The starting design was a 63-residue minibinder lying along an exposed strand of its target, a glutathione-specific gamma-glutamylcyclotransferase from Gammaproteobacteria. All structures and binding effects here were computed by a model rather than measured.

Target: MRNDLWLFGYGSLIWKADFPFVERMKAYILGWSRRFYQGSTDHRGVPNKPGRVVTLTKALNSQCWGLAYKLPAGTVEQTLHSLDYRERGGYQRLEIDLFLDTNECVRGLTYFADEANANFLGAEETSNIANQIINSRGPSGDNIEYVLRLEKALEALSVQDTHVRDIANAVRYLKS

Starting binder: MIEVKLLSDEVVEFIVRVKKASEARELRRRLMKELKDILERPLGIDYIKDGNTFIAKIQFKLR

Predicted complex (target, then binder):
């Protein structure tokens, strides 16, 4: 077992890293896309009115930008237990290569929900996703806040993500 | 050149431009050793790529 553990955040972990880390930088993963295909019944929605949050979907020749965090060796187990609890709504661990902006490549860990997940909603028209988002709220706040925070976080990283941008624009249009 | 910012009563940040991440890690180790009377422990390093170099923000807990 390695003493260094890298964690990859592509969603709320970009702006809400409630864990200690010793290094943080921009990074990407290969073969995956960030998509608002996962239902949220416990953070950004409720069981009978789920919100939409991001997961990873396999996408040939694609890369997904986010943040890599190097965890302190002494806190790895505690941090993973906390993240497993935070992501208990159906996300599972994925081991994956992280291509760091510092020109290093490391083996890391991220969380994703696949089609077998009970809360997986899948692909949908941008307007339908946006309509669902504006009508959903949960214990962590309104679903619209999640979308706009993600857009802002990606912009601060100089990451262009047309999927997130199109949804954020549609949400803003519907709320105007 | 190293810039120093007090982020709070308990956190200090050293900002330096480096060509490699290893230079920032080495500086963090050296700062912790040389300033142990002031610095309690390292907190983390944020890297921001800027062309062919990086801006490294090295953070410590103050004693």
């Amino acid at each position: 077992m390695r003493n260094d553990l890298w964690l990859f955040g592509y969603g709320s972990l970009i702006w809400k890293a409630d864990f200690p880390f010793v290094e943080r930088m921009k990074a990407y993963i290969l073969g995956w896309s960030r998509r608002f295909y996962q239902g949220s019944t416990d953070h950004r929605g409720v069981p009978n009115k789920p919100g939409r949050v991001v997961t990873l979907t396999k996408a040939l020749n694609s890369q997904c930008w986010g943040l890599a965090y190097k965890l302190p060796a002494g806190t790895v187990e505690q941090t993973l237990h906390s993240l497993d609890y935070r992501e208990r709504g159906g996300y599972q661990r994925l081991e994956i290569d992280l291509f760091l902006d510092t020109n290093e490549c490391v083996r890391g860990l991220t969380y994703f929900a696949d089609e077998a997940n009970a809360n997986f909603l899948g692909a949908e028209e941008t307007s339908n996703i946006a309509n669902q988002i504006i009508n959903s709220r949960g214990p962590s706040g309104d679903n619209i806040e999640y979308v706009l925070r993600l857009e802002k976080a990606l912009e601060a990283l100089s990451v262009q993500d047309t999927h997130v941008r199109d949804i954020a624009n549609a949400v803003r249009y519907l709320k105007s | 050149m190293i810039e120093v910012k007090l982020l709070s009563d308990e956190v200090v940040e050293f900002i330096v431009r480096v060509k490699k991440a290893s230079e920032a890690r080495e500086l963090r180790r050296r700062l912790m050793k040389e300033l142990k009377d002031i610095l309690e422990r390292p907190l983390g390093i944020d890297y921001i790529k800027d062309g062919n170099t990086f801006i490294a923000k090295i953070q410590f807990k103050l004693r």

The binder's third strand paired with the target's, its Ile45 and Tyr47 making backbone hydrogen bonds to the stretch from Val22 to Arg24. Tyr47 also lay against target Glu23, Met25 and Thr102 and hydrogen-bonded to Glu23, while its neighbour Asp46 formed a salt bridge with target Arg24. From the binder's first helix, Ala21 touched target Thr102, Arg25 paired with target Glu23 and Glu104, and Arg28 reached the backbone of target Val22. Binder Lys49 and Phe54 rested on the target loop carrying Asp101 and Thr102.

Each mutant was built on the best design so far, the incumbent, and its changes were kept only if predicted binding improved.

Given arginine 25 to valine and isoleucine 45 to lysine, the model expected greatly diminished binding. It could not place this mutant reliably, so there were no new contacts to read. Valine could not replace Arg25's salt bridges, and lysine put a positive charge on the pairing strand, but either change might have been responsible.

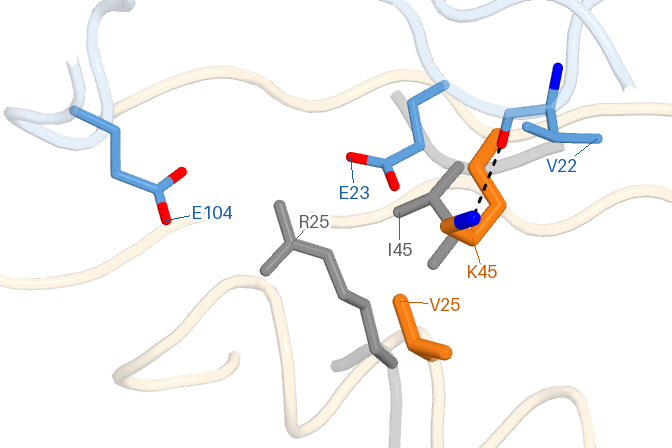
Arginine 25 to valine and isoleucine 45 to lysine near target Val22, Glu23 and Glu104, with old side chains gray, new ones orange and target residues blue. In every panel, a dashed line is a polar contact in that particular model; some don't hold up in repeat predictions, and the text doesn't count them.

Changing alanine 21 to proline and phenylalanine 54 to tyrosine seemed to do little to predicted binding. Both new residues still touched target Thr102. Position 54 lost its contact with target Asp101, and binder Arg25 its salt bridge to Glu104, at no apparent net cost.

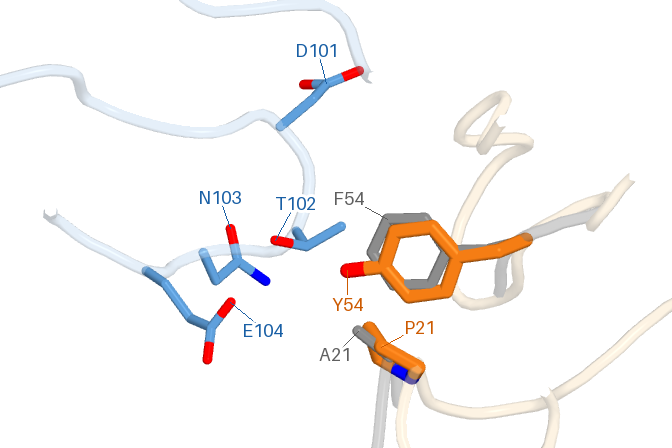
Alanine 21 to proline and phenylalanine 54 to tyrosine, with target Asp101, Thr102, Asn103 and Glu104.

For lysine 49 to arginine with phenylalanine 54 to leucine, binding was expected to be far stronger than the incumbent's. Arg49 stayed against target Asp101 and added a hydrogen bond to its backbone. On the fourth strand, the smaller Leu54 kept target Thr102 but let go of Asp101. Both changes were carried forward, though this mutant alone could not divide the credit.

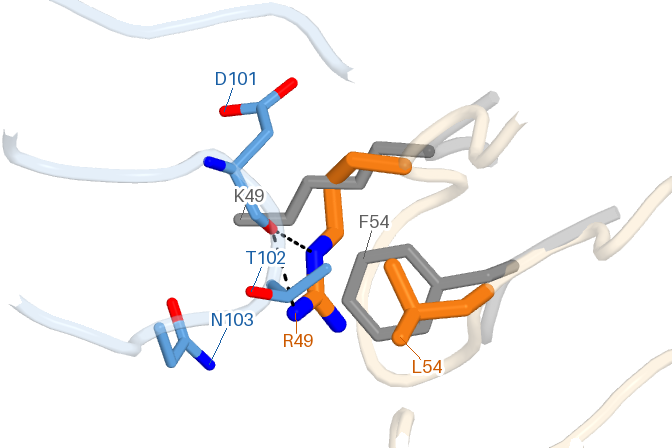
Lysine 49 to arginine and phenylalanine 54 to leucine, with target Asp101, Thr102 and Asn103.

With arginine 28 to isoleucine and isoleucine 45 to leucine, the model expected diminished binding. Arg28 had only grazed target Val22 in the incumbent, and isoleucine made no lasting contact. Leu45 preserved the strand pairing and leaned on target Glu23, while binder Tyr47 lost its hold on that glutamate, a rearrangement that may explain the decline.

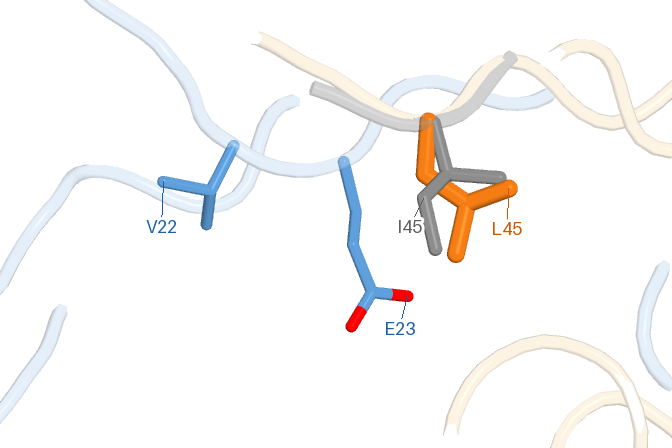
Isoleucine 45 to leucine, with target Val22 and Glu23.

The glutamine 59 to arginine change seemed to help predicted binding, and it was kept. This fourth-strand position went from no persistent contact to placing a positive charge near target Arg24, which would normally be unfavorable. Binder Asp46 gained packing against Arg24, but the contacts did not clearly explain the improvement.

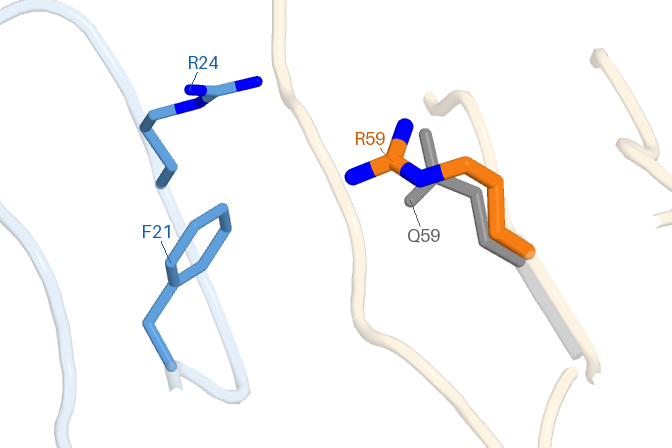
Glutamine 59 to arginine, with target Phe21 and Arg24.

For glutamate 10 to aspartate, expected binding was on par with the incumbent's. The change shortened an acidic side chain in a binder loop, and neither version engaged the target.

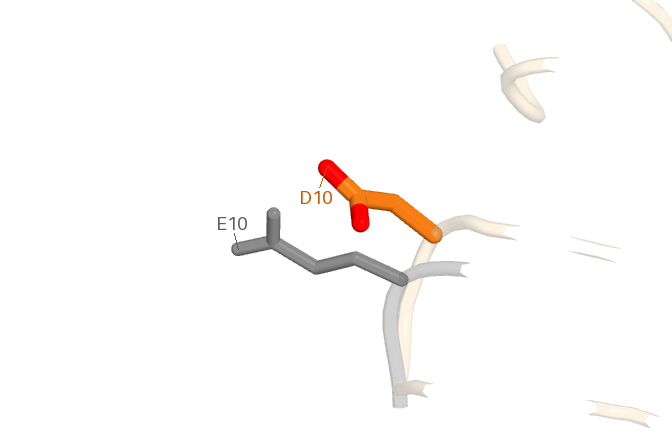
Glutamate 10 to aspartate, with no target residue close enough to draw.

Given leucine 43 to phenylalanine, the model expected weaker binding. Both side chains, on the third strand, merely brushed target Phe21. The new ring gained no real aromatic packing, but why it did worse was unclear.

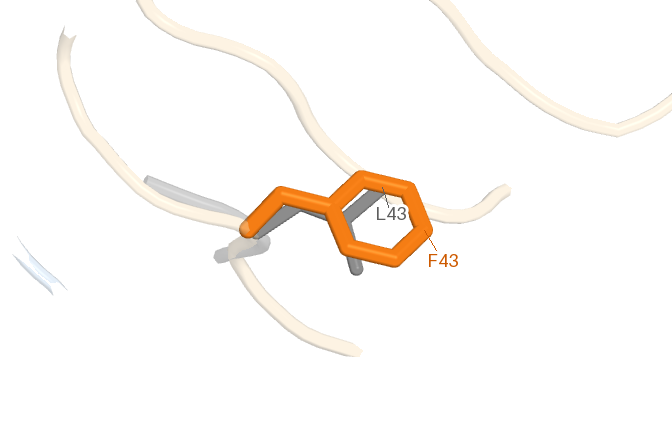
Leucine 43 to phenylalanine, with no target residue near enough to appear.

Changing aspartate 46 to phenylalanine seemed to hurt badly in the prediction. The ring lay against target Phe21 and Arg24, but the salt bridge to Arg24 was gone, and binder Arg59 no longer sat near that arginine. Hydrophobic contact was apparently a poor substitute for a complementary charge.

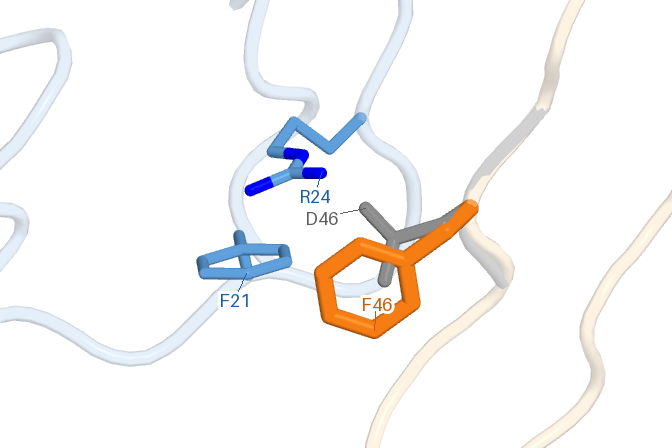
Aspartate 46 to phenylalanine, with target Phe21 and Arg24.

For arginine 49 back to lysine, predicted binding roughly matched the incumbent's, so arginine stayed. Lysine still rested on target Asp101, trading the hydrogen bond to its backbone for one to target Asn103. This suggested that Leu54 had supplied most of the earlier joint gain.

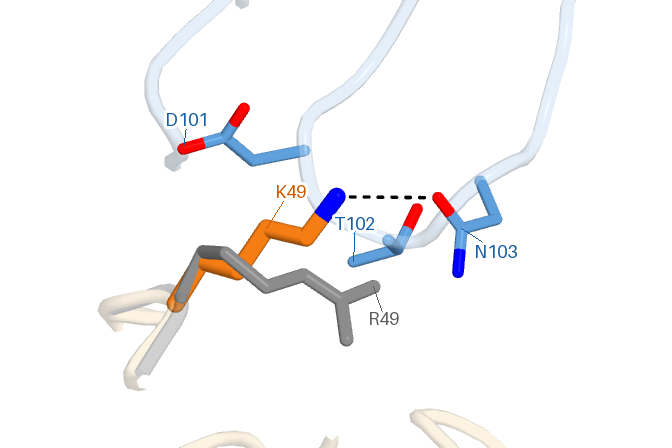
Arginine 49 to lysine, with target Asp101, Thr102 and Asn103.

With alanine 21 to aspartate, the model expected sharply diminished binding. Aspartate kept the contact with target Thr102 but brought a negative charge close to target Glu23 and Glu104. Binder Arg25 lost its bridge to Glu104, and Tyr47 its hydrogen bond to Glu23. Repulsion and added bulk could both have contributed.

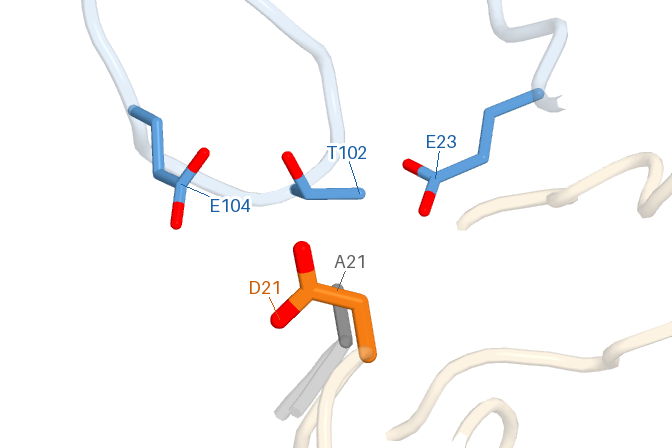
Alanine 21 to aspartate, with target Glu23, Thr102 and Glu104.

Changing aspartate 46 to serine and tyrosine 47 to arginine appeared very damaging to predicted binding. The model found no dependable arrangement for the complex. The mutant lacked both the acid that paired with target Arg24 and the ring that covered target Met25 and Thr102, and their effects could not be separated.

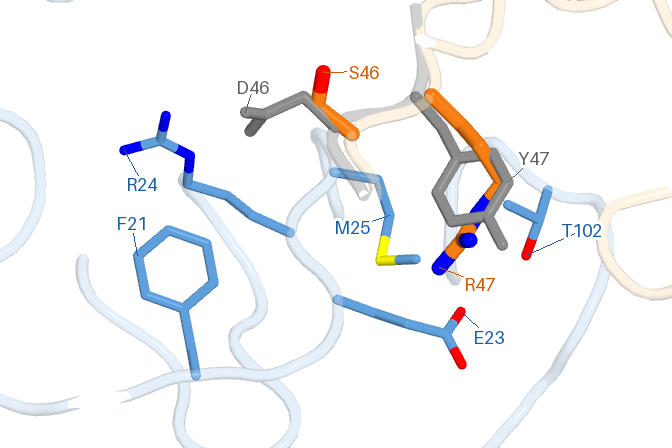
Aspartate 46 to serine and tyrosine 47 to arginine, laid onto the earlier design's pose, with target Phe21, Glu23, Arg24, Met25 and Thr102.

For tyrosine 47 to histidine with arginine 59 back to glutamine, binding was expected to be weaker than the incumbent's. Histidine reproduced tyrosine's contacts with a smaller, more polar ring. Gln59 did not engage the target, and binder Asp46 lost its packing on target Arg24. Undoing the helpful Arg59 might have been enough, so histidine's own effect remained uncertain.

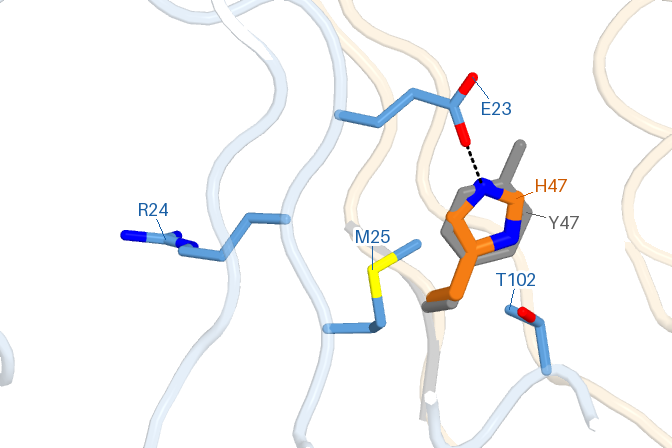
Tyrosine 47 to histidine, with target Glu23, Arg24, Met25 and Thr102.

Given leucine 54 back to phenylalanine, the model expected much poorer binding. Yet the ring touched target Asp101 as well as Thr102, and binder Arg49 gained a salt bridge to Asp101 and a hydrogen bond to target Asn103. This mutant isolated leucine's importance, though the contacts did not account for it. Perhaps a smaller, nonaromatic side chain fitted the loop more comfortably.

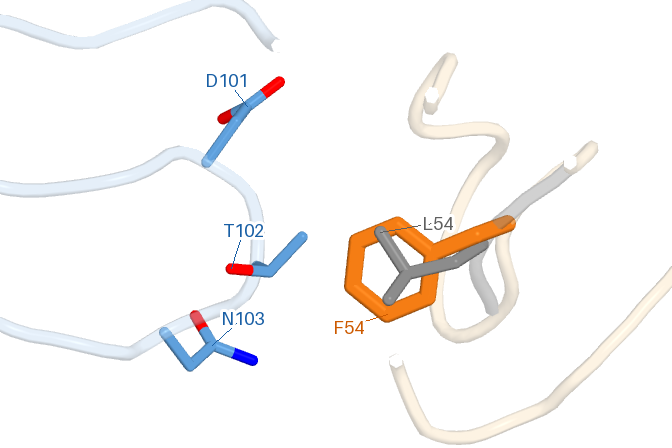
Leucine 54 to phenylalanine, with target Asp101, Thr102 and Asn103.

The alanine 21 to asparagine change seemed to hurt modelled binding severely. Asparagine stayed on target Thr102 and hydrogen-bonded to target Glu104, which lost its salbridge partner, binder Arg25. Because asparagine is neutral, charge could not be the whole problem at this position.

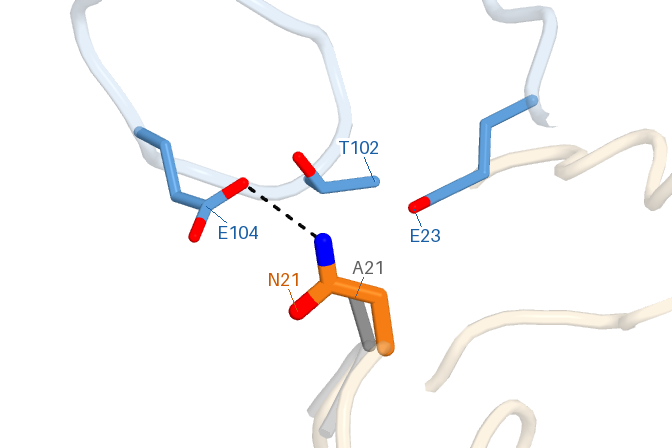
Alanine 21 to asparagine, with target Glu23, Thr102 and Glu104.

For tyrosine 47 to phenylalanine, expected binding was stronger than the incumbent's, and the change was carried forward. Removing the hydroxyl ended the hydrogen bond to target Glu23, but the packing on target Glu23, Met25 and Thr102 survived, as did the backbone pairing with Arg24. That hydrogen bond may not have repaid the cost of taking polar groups out of water.

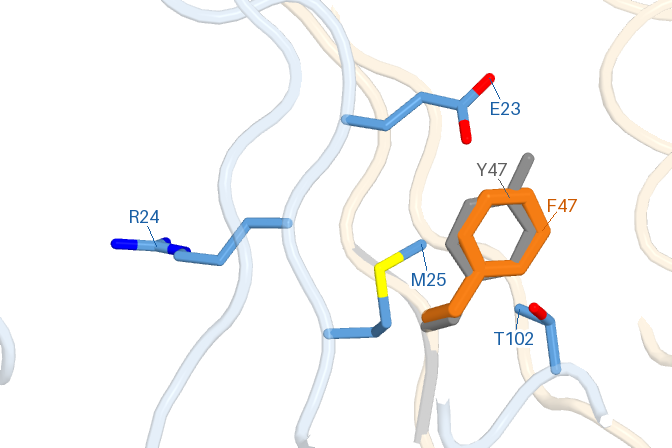
Tyrosine 47 to phenylalanine, with target Glu23, Arg24, Met25 and Thr102.

With alanine 21 to isoleucine, the model expected greatly reduced binding. Isoleucine still met target Thr102, but binder Arg25 lost Glu104 and came near the positive charge of target Lys70. Acidic, neutral polar and hydrophobic replacements had now all fared badly, suggesting limited room. The mutant with compact proline had lost the same salt bridge without a net penalty, so that loss alone was an unlikely explanation.

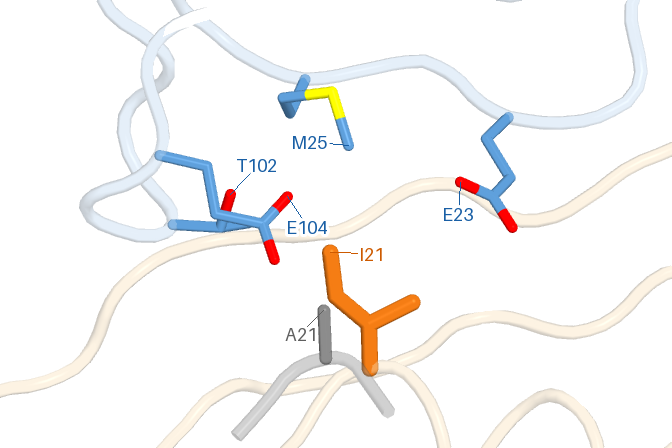
Alanine 21 to isoleucine, with target Glu23, Met25, Thr102 and Glu104.

Changing arginine 49 to phenylalanine seemed to hurt predicted binding. The ring kept contact with target Asp101 but offered no side-chain hydrogen bond. Arginine and lysine had each made one here, so a positively charged donor probably suited this acidic patch better.

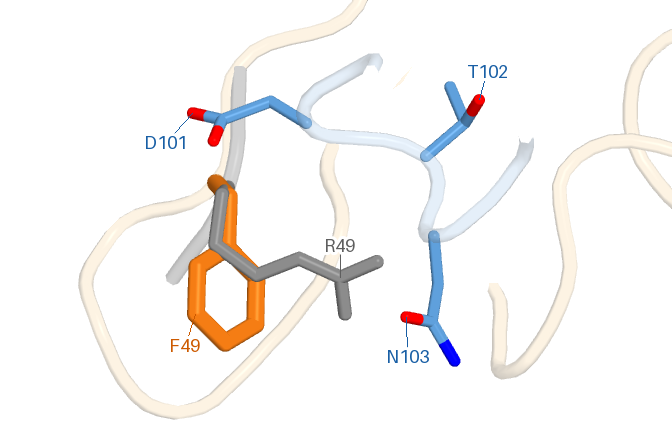
Arginine 49 to phenylalanine, with target Asp101, Thr102 and Asn103.

For arginine 25 to leucine, binding was expected to be far weaker than the incumbent's. Leucine still lay against target Glu23 but could not form arginine's salt bridges to Glu23 and Glu104. As valine had hinted, this helix position seemed to need charge as well as packing.

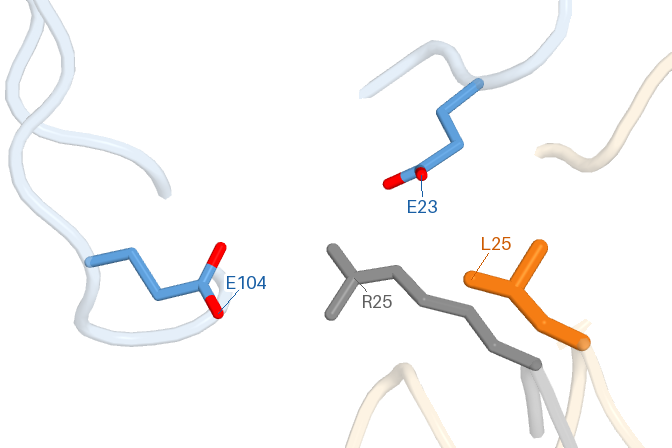
Arginine 25 to leucine, with target Glu23 and Glu104.

The best design overall combined tyrosine 47 to phenylalanine, lysine 49 to arginine, phenylalanine 54 to leucine and glutamine 59 to arginine. Its interface was modelled with confidence, and it was predicted to bind far better than the start.

Final binder: MIEVKLLSDEVVEFIVRVKKASEARELRRRLMKELKDILERPLGIDFIRDGNTLIAKIRFKLR

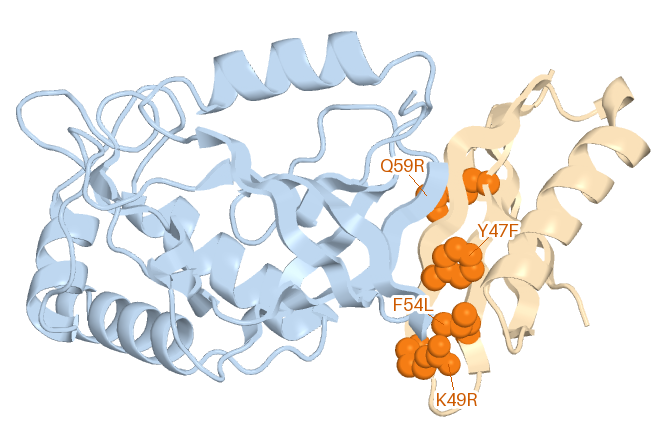
The whole final complex, with the target pale blue, the binder pale orange and side chains that differ from the start as orange spheres.

Against this target, the predictions favored a binder strand paired through positions 45 and 47 with the backbone of target Val22 and Arg24, flanked by complementary charges: Asp46 for target Arg24, Arg25 for target Glu23 and Glu104, and arginine or lysine at 49 beside target Asp101. Around target Thr102, they favored nonpolar side chains of particular sizes, with phenylalanine at 47, leucine at 54 and a small alanine at 21. Arginine at 59 also helped, for less obvious reasons.

They disfavored hydrophobic replacements for the binder's charges at 25, 46 and 49, bulkier or acidic residues at 21, phenylalanine at 43 or 54, and isoleucine at 28 combined with leucine at 45. Extra contacts were an unreliable guide, since the preferred residues at both 47 and 54 gave up an interaction and still improved predicted binding.